# Substitutions in a minibinder designed against a Nitrosomonas toxin

Target sequence, a Nitrosomonas toxin or one domain of it: MRCKVSKEARGDIREIGHYTQRKWGKDQRRNYLNDLNKKFGLLAENPLLGRRCDSIREGYFRFEYVSHVIFYKQEKDFIVISRVIHQSRDVKALLGETGKA

Starting sequence of the 63-residue minibinder: QVYSAADLAFKPKEIQERMLRRLREEGVSEDDVDRILGEALLNLHEGMTEEEALEAALEEVRQ

Here is the predicted structure of the unmutated complex.
């Protein structure tokens, strides 16, 4: 099964990469990218590695990765990486059906 | 050149090193290389070849 990475998730990943590089340097940013791609590949091969999180947003799964949570949806023939959000953030406010308010 | 999800799950270091070398051959500065590599690796997940993934990532930076 393949995966697609949403525009929003690509933005999340760029922000994480910038922060990681500023705080810990280029080697840590490269290690982060390596690990992240590994996780996306693993999730595409086995989408049930994550937990359902319909209470946050219907149809979503979550998978924890270091200090972040990968949110994704399972489609018929692929998964969509929807967001990659720091575990300290208010996930319901960012992703929830009521997040507008 | 098209990678399976398993290849990306289990061989990311080899893929990353090869793509880094190609970006440096394209003249990408060390200031940009990790950002562009990040975009290129994500493009591989969408079924692009390495060449397509690198070109798409380079095009995005040049905007």

The target site comprised helical residues R10, I13, R14, Q21, K26, R29, R30, L33, N34, N37, K38, F40, G41, L42, A44 and E45, strand residues R2 to V5, and M1 in a loop. All structures and substitution effects were inferred by computation rather than measured. Each step altered the binder and was compared with the best design so far, initially the starting sequence, which could not be placed reliably on the target.

## Step 1: L8F

L8F enlarged a hydrophobic residue in binder helix 1 that had no assignable partner. The prediction was reduced binding. The placement remained uncertain, so contacts offered no explanation.

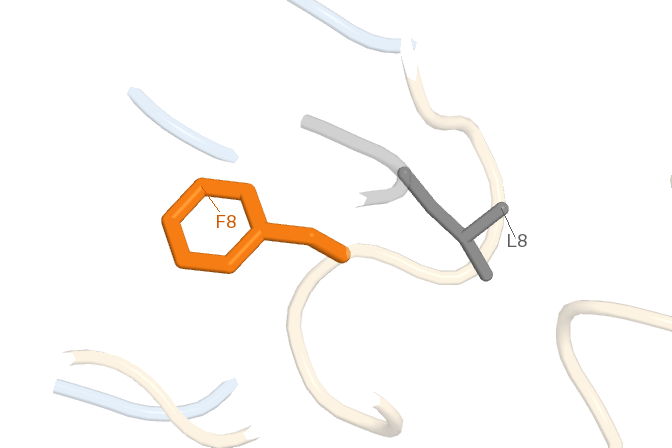
L8F, with the old binder overlaid on the new pose, the old side chain gray and the new orange; target residues, blue in these close-ups, are too distant to appear. These views use one predicted model apiece and draw its polar contacts as dashes; the text goes by what most predictions agree on, which may be fewer bonds.

## Step 2: A6E+Q16V+E30D

These substitutions added an acid to helix 1, made a helix 2 position hydrophobic and shortened a loop acid, all at positions without known contacts. They brought a predicted decline in binding. No dependable pose emerged, and their effects could not be separated.

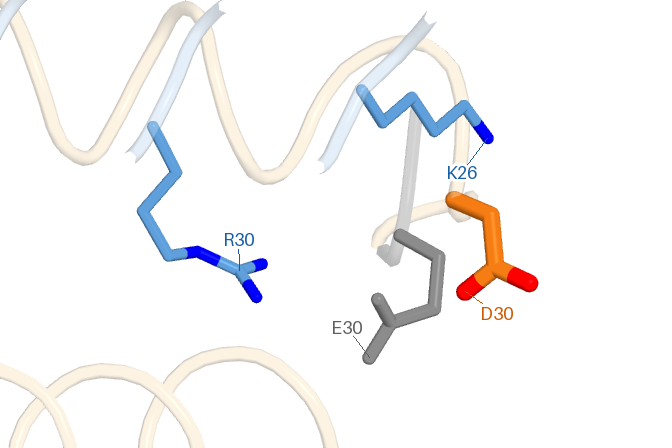
E30D with target K26 and R30.

## Step 3: V2L+E46Q+G47S

Two loop residues were enlarged and a helix 3 charge was removed, none with an established partner. Association with the target was expected to weaken. The binder's position stayed unresolved.

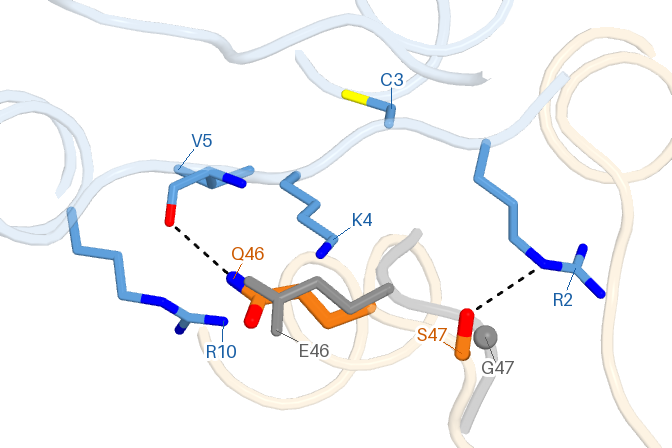
E46Q and G47S with target R2, C3, K4, V5 and R10.

## Step 4: E39K

E39K reversed a helix 3 charge whose surroundings on the target were undefined. The modelled complex was weaker and lacked a settled pose. An added positive charge may have suited this arginine-rich site poorly.

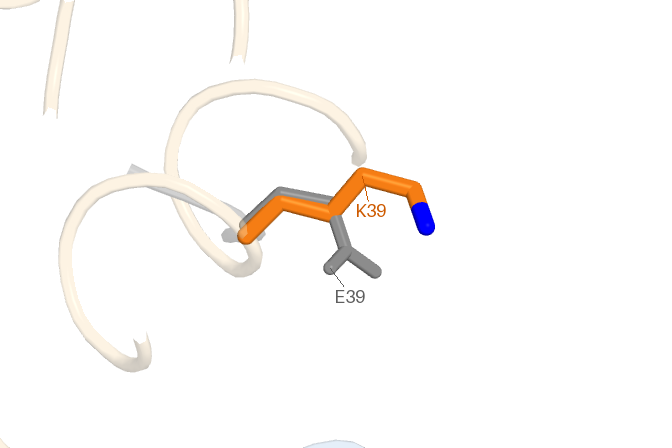
E39K, overlaid, with no target residue in range.

## Step 5: Q16K+L20A+L42Q

A lysine entered helix 2, and leucines in helices 2 and 3 gave way to smaller or polar residues; none of the originals had assignable contacts. Predicted binding fell. Hydrophobic surface was lost, but no trustworthy pose linked that to the outcome.

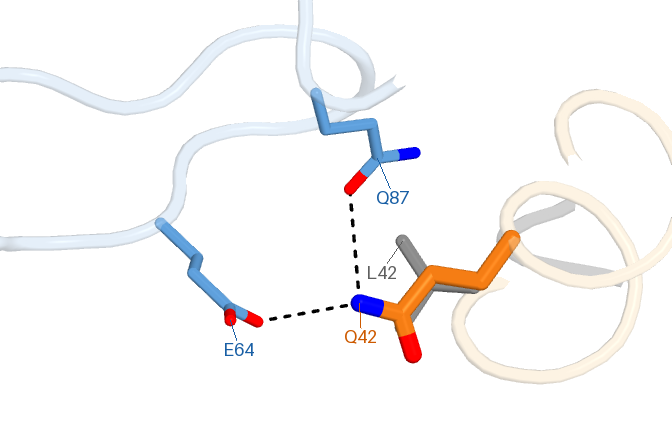
L42Q, overlaid, with target E64 and Q87.

## Step 6: Y3K+L44V+E46F

This step replaced a loop tyrosine with lysine, and put a branched and an aromatic residue in helix 3, again without known partners. A decline in binding was computed. The arrangement remained too uncertain to implicate any one substitution.

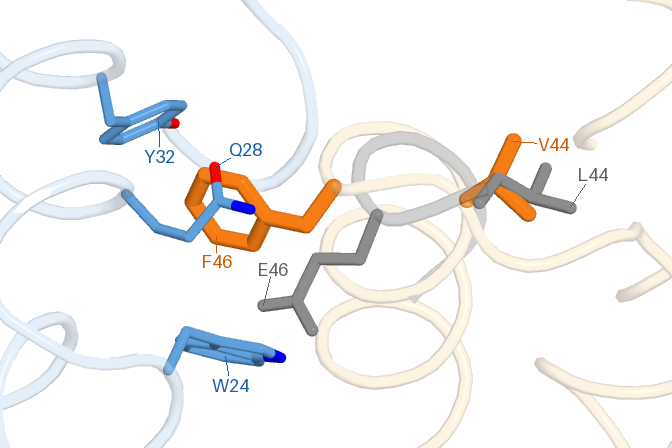
E46F and L44V, overlaid, with target W24, Q28 and Y32.

## Step 7: Q16R

Binder Q16, with no defined contact, became a longer, positively charged arginine. The interaction was expected to weaken, and the pose stayed ambiguous. Valine and lysine here had also featured in poorer designs, although alongside other substitutions.

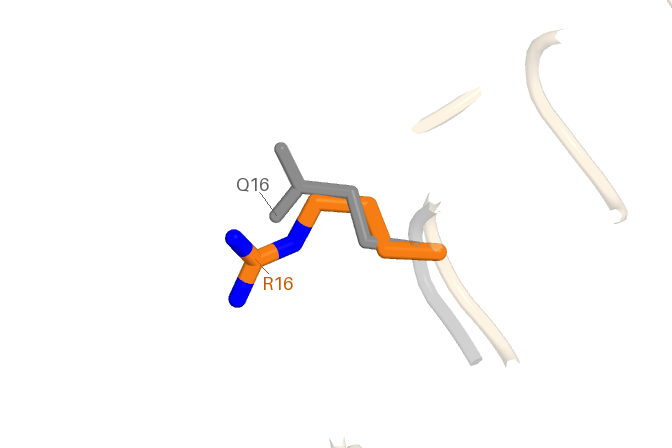
Q16R, overlaid, with no target residue nearby.

## Step 8: L20W

L20W placed a bulky indole at a helix 2 position without an established partner. The predicted complex was weaker. No credible interface formed from which to infer a cause.

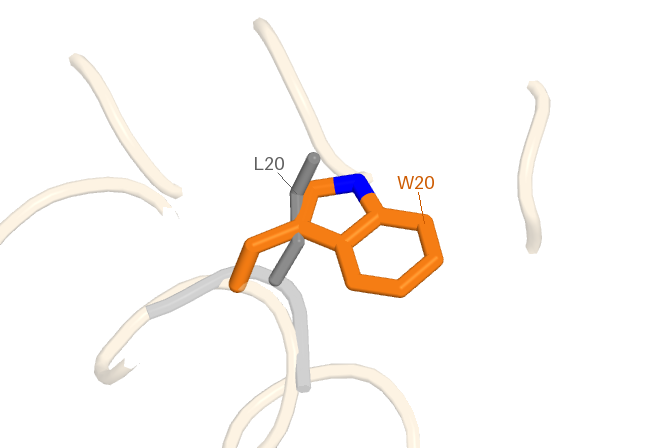
L20W, overlaid, with no target residue in range.

## Step 9: K13P

Binder K13, early in helix 2 and without assignable contacts, became proline. The calculation indicated reduced binding, with the placement undetermined. Proline's backbone constraint may have disturbed the helix.

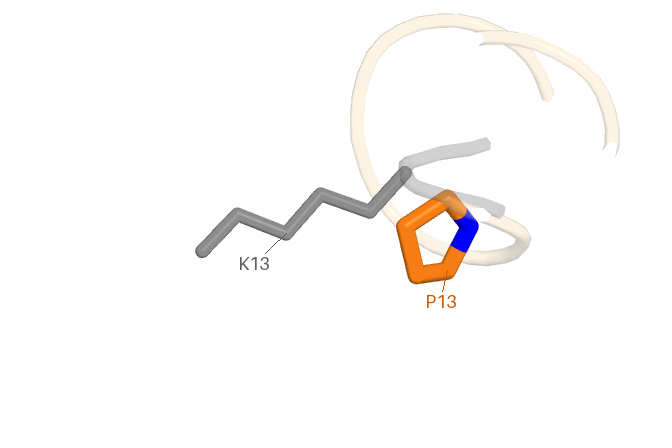
K13P, overlaid, with no target residue nearby.

## Step 10: G38T

G38T supplied a side chain at a helix 3 glycine with no known partner. It brought a predicted improvement in binding and was carried forward. The binder now adopted a defined pose, with T38 resting against target L33. The threonine probably provided a small packing surface that glycine could not.

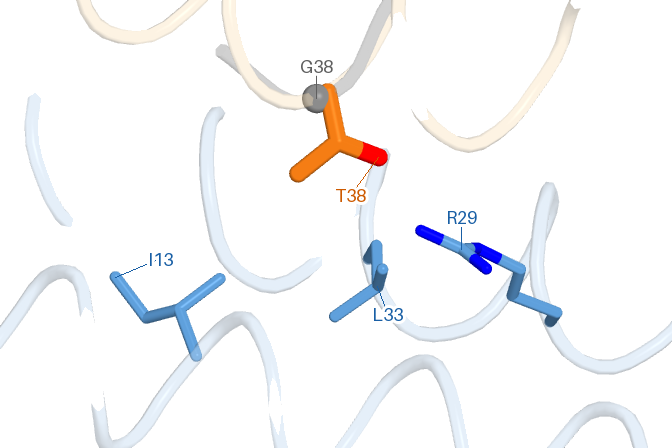
G38T with target I13, R29 and L33.

## Step 11: F10H

Binder F10, in helix 1, lay against target L42. With histidine there, the interaction was expected to strengthen, and the substitution was kept. H10 hydrogen-bonded to target E45, and binder H45 gained a backbone hydrogen bond with target R2, while binder A5 left target E45. A polar ring plausibly suited the neighbouring carboxylate better.

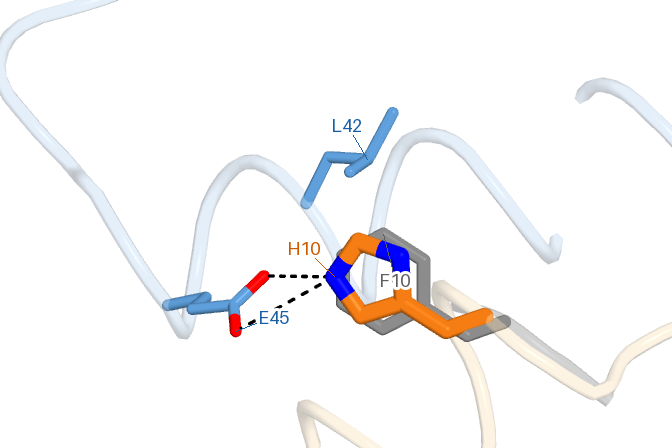
F10H with target L42 and E45.

## Step 12: L44A

L44A trimmed a helix 3 leucine that grazed target R2. The modelled complex was about as tight as before, and leucine stayed. A44 had no persistent contact. Binder Y3 and H45 lost their backbone bonds with target R2, and H45 its bond to the target N37 backbone. Binder P12 and K13 engaged target N34, and binder Q16 the target R30 backbone, perhaps compensating.

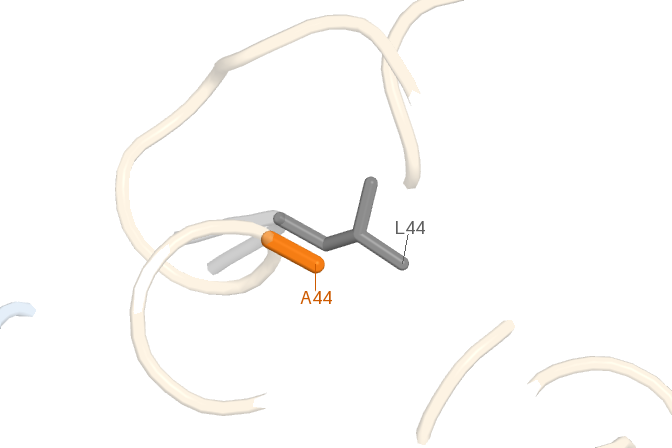
L44A, with no target residue in range.

## Step 13: L44I

The same leucine, at the edge of target R2, became isoleucine. Predicted binding fell. I44 made no lasting contact and both backbone bonds with target R2 disappeared, although binder P12, L20 and E30 gained contacts with target N34, R30 and K26, respectively. Alanine had lost those bonds without a net penalty, so isoleucine's poorer fit to a helix may have mattered.

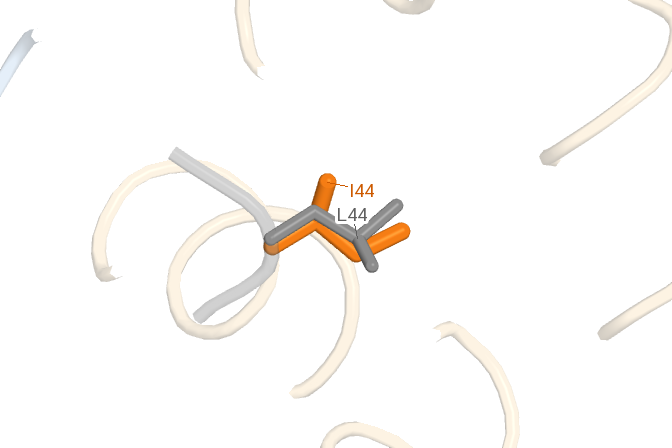
L44I, with no target residue nearby.

## Step 14: L37M

Binder L37, in helix 3, had no regular contact with the target. Methionine produced no appreciable shift in predicted binding and was not adopted. It also stayed clear of the target, suggesting a conservative exchange outside the interface.

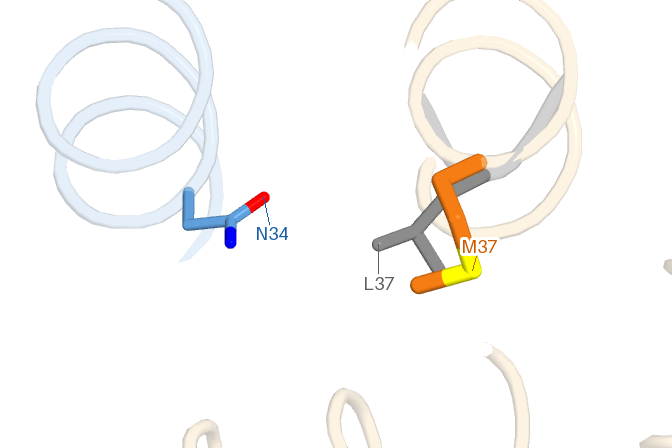
L37M with target N34.

## Step 15: V33I

V33I enlarged a helix 3 residue that brushed target R30. Association was expected to strengthen, and the variant became the best design so far. I33 lightly touched target K26 and R30. Binder P12 settled against target N34, binder K13 bonded to it through its backbone, and binder Q16 bonded to the target R30 backbone. The extra carbon may have helped seat helix 2.

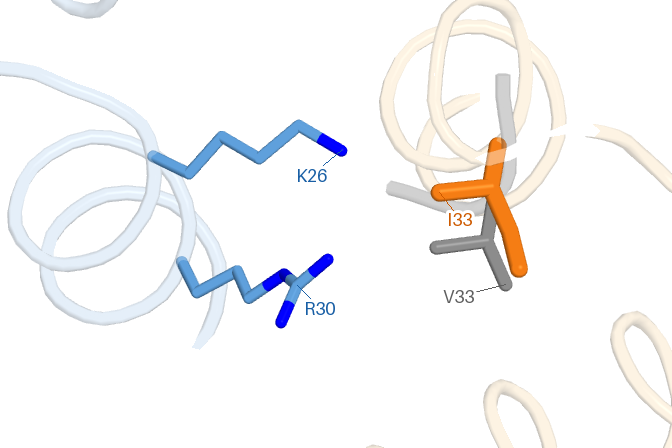
V33I with target K26 and R30.

## Step 16: E26Q

E26Q neutralized a helix 2 glutamate without a stable target partner. The computed complex was essentially no different, so the substitution was set aside. Q26 likewise found no partner, and binder L41 lost its packing against target N37. The charge appeared dispensable.

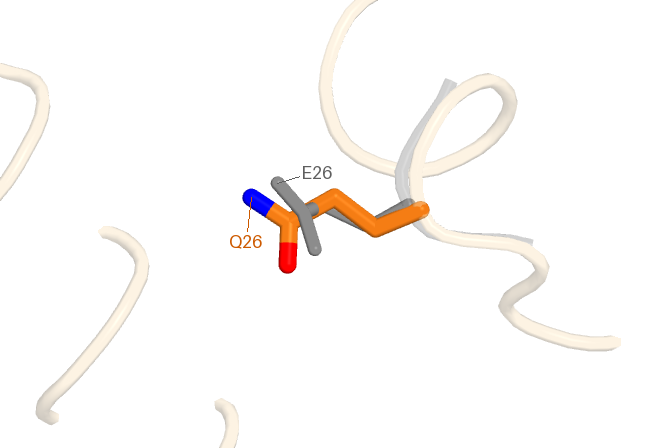
E26Q, with no target residue in range.

## Step 17: K11N

Binder K11, in the loop between helices 1 and 2, made no sustained target contact before becoming asparagine. Predicted binding dropped sharply. N11 made none either, yet binder Q16, L41 and L42 lost contacts with target N34, N37 and F40, respectively, while binder H45 reached target V5. An altered loop may have displaced the helices.

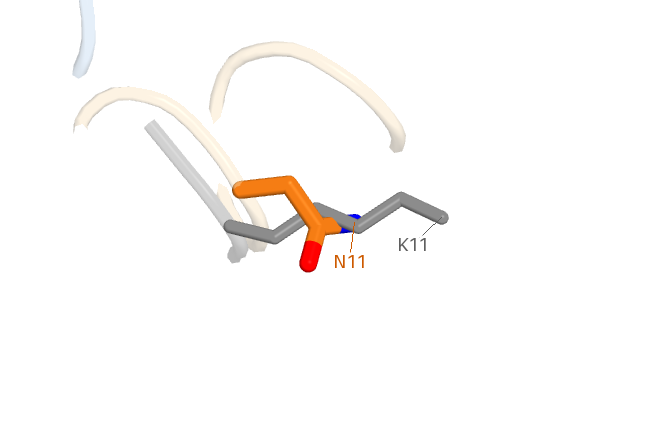
K11N, with no target residue nearby.

## Step 18: L20V+D31R+E39D

Binder L20 lay against target R30, loop residue D31 skimmed target K26, and binder E39 formed salt bridges with target R10 and R14. Replacing them brought a large predicted decline. V20 still met target R30, R31 had no steady partner, and D39 kept only target R14. Binder E30 lost its salt bridge to target R30, and binder Q16 traded its bonds to the target R30 and N34 backbones for packing against R30. Shortening one acid and reversing another probably suited this basic surface poorly, though no substitution was isolated.

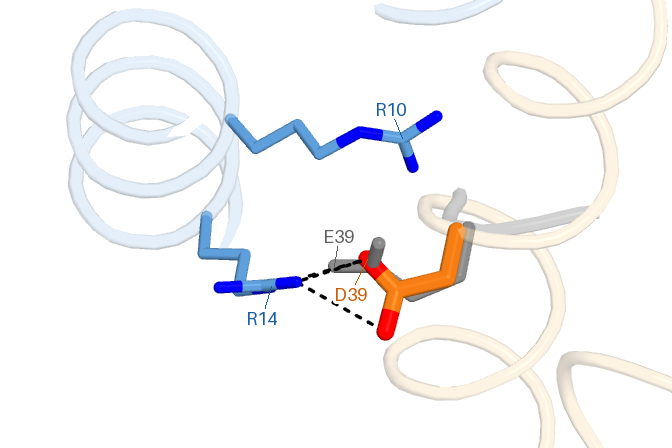
E39D with target R10 and R14.

## Step 19: L8F+E26Q+L41M

Binder L8 grazed target N37 and K38, binder E26 had no stable partner, and binder L41 lay against target N37. With all three replaced, the interaction was expected to strengthen, and they were kept. F8 additionally brushed target G41, Q26 stayed unengaged, and M41 lightly touched target N34 and N37. Binder D34 and T38 gained hydrogen bonds with target R29, and binder A5 replaced A9 against target G41. Binder H10 lost its bond to target E45, and binder P12 left target N34.

A modest reseating may explain the gain, but no single substitution could be credited. Alone, E26Q had been neutral, and L8F unfavourable in the starting design.

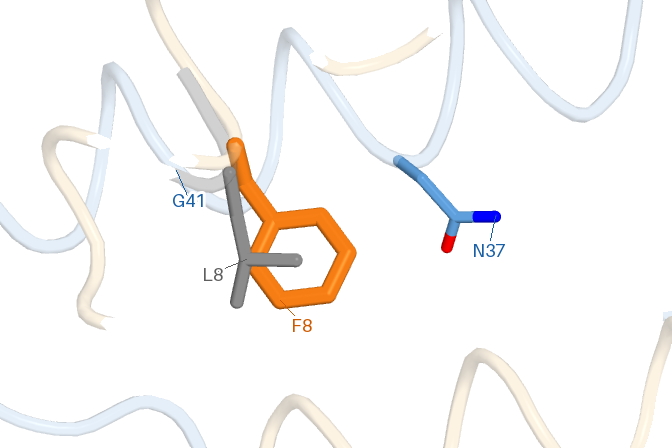
L8F with target N37 and G41.

## The resulting design

The best design overall carried L8F+F10H+E26Q+V33I+G38T+L41M. Its interface was confidently modelled, and its predicted binding far exceeded that of the start.

Final sequence: QVYSAADFAHKPKEIQERMLRRLREQGVSEDDIDRILTEAMLNLHEGMTEEEALEAALEEVRQ

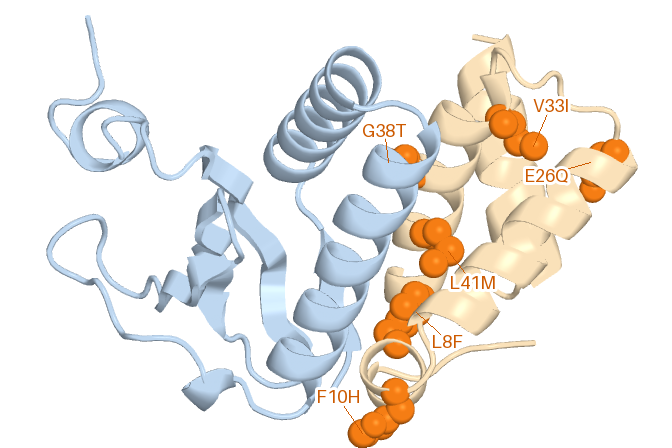
The final complex, with the target pale blue, the binder pale orange and the substituted side chains as orange spheres.

## What the predictions favoured

The predictions favoured acids facing the target's basic residues: binder E30 and D34 at target K26 and R30, E39 at target R10 and R14, E46 at target R10, and E60 at target R14.

Between these, binder position 38 favoured threonine over glycine, covering target L33 and hydrogen-bonding to target R29. Nonpolar packing came from binder L42 against target R10 and I13, L20 against target R30, and the small A5 and A9 against target G41 and L42, with isoleucine preferred to valine at binder position 33. Binder H45 supplied a polar ring at target N37 and F40 and, like binder Y3, a backbone bond with target R2. Histidine was preferred to phenylalanine at binder position 10, although its hydrogen bond did not persist.

The predictions argued against K11N and L44I, despite those positions' scant target contact. More tentatively, they disfavoured shortening or reversing binder E39 and adding positive charge near target K26 and R30, where binder R24 already lay close to a like charge.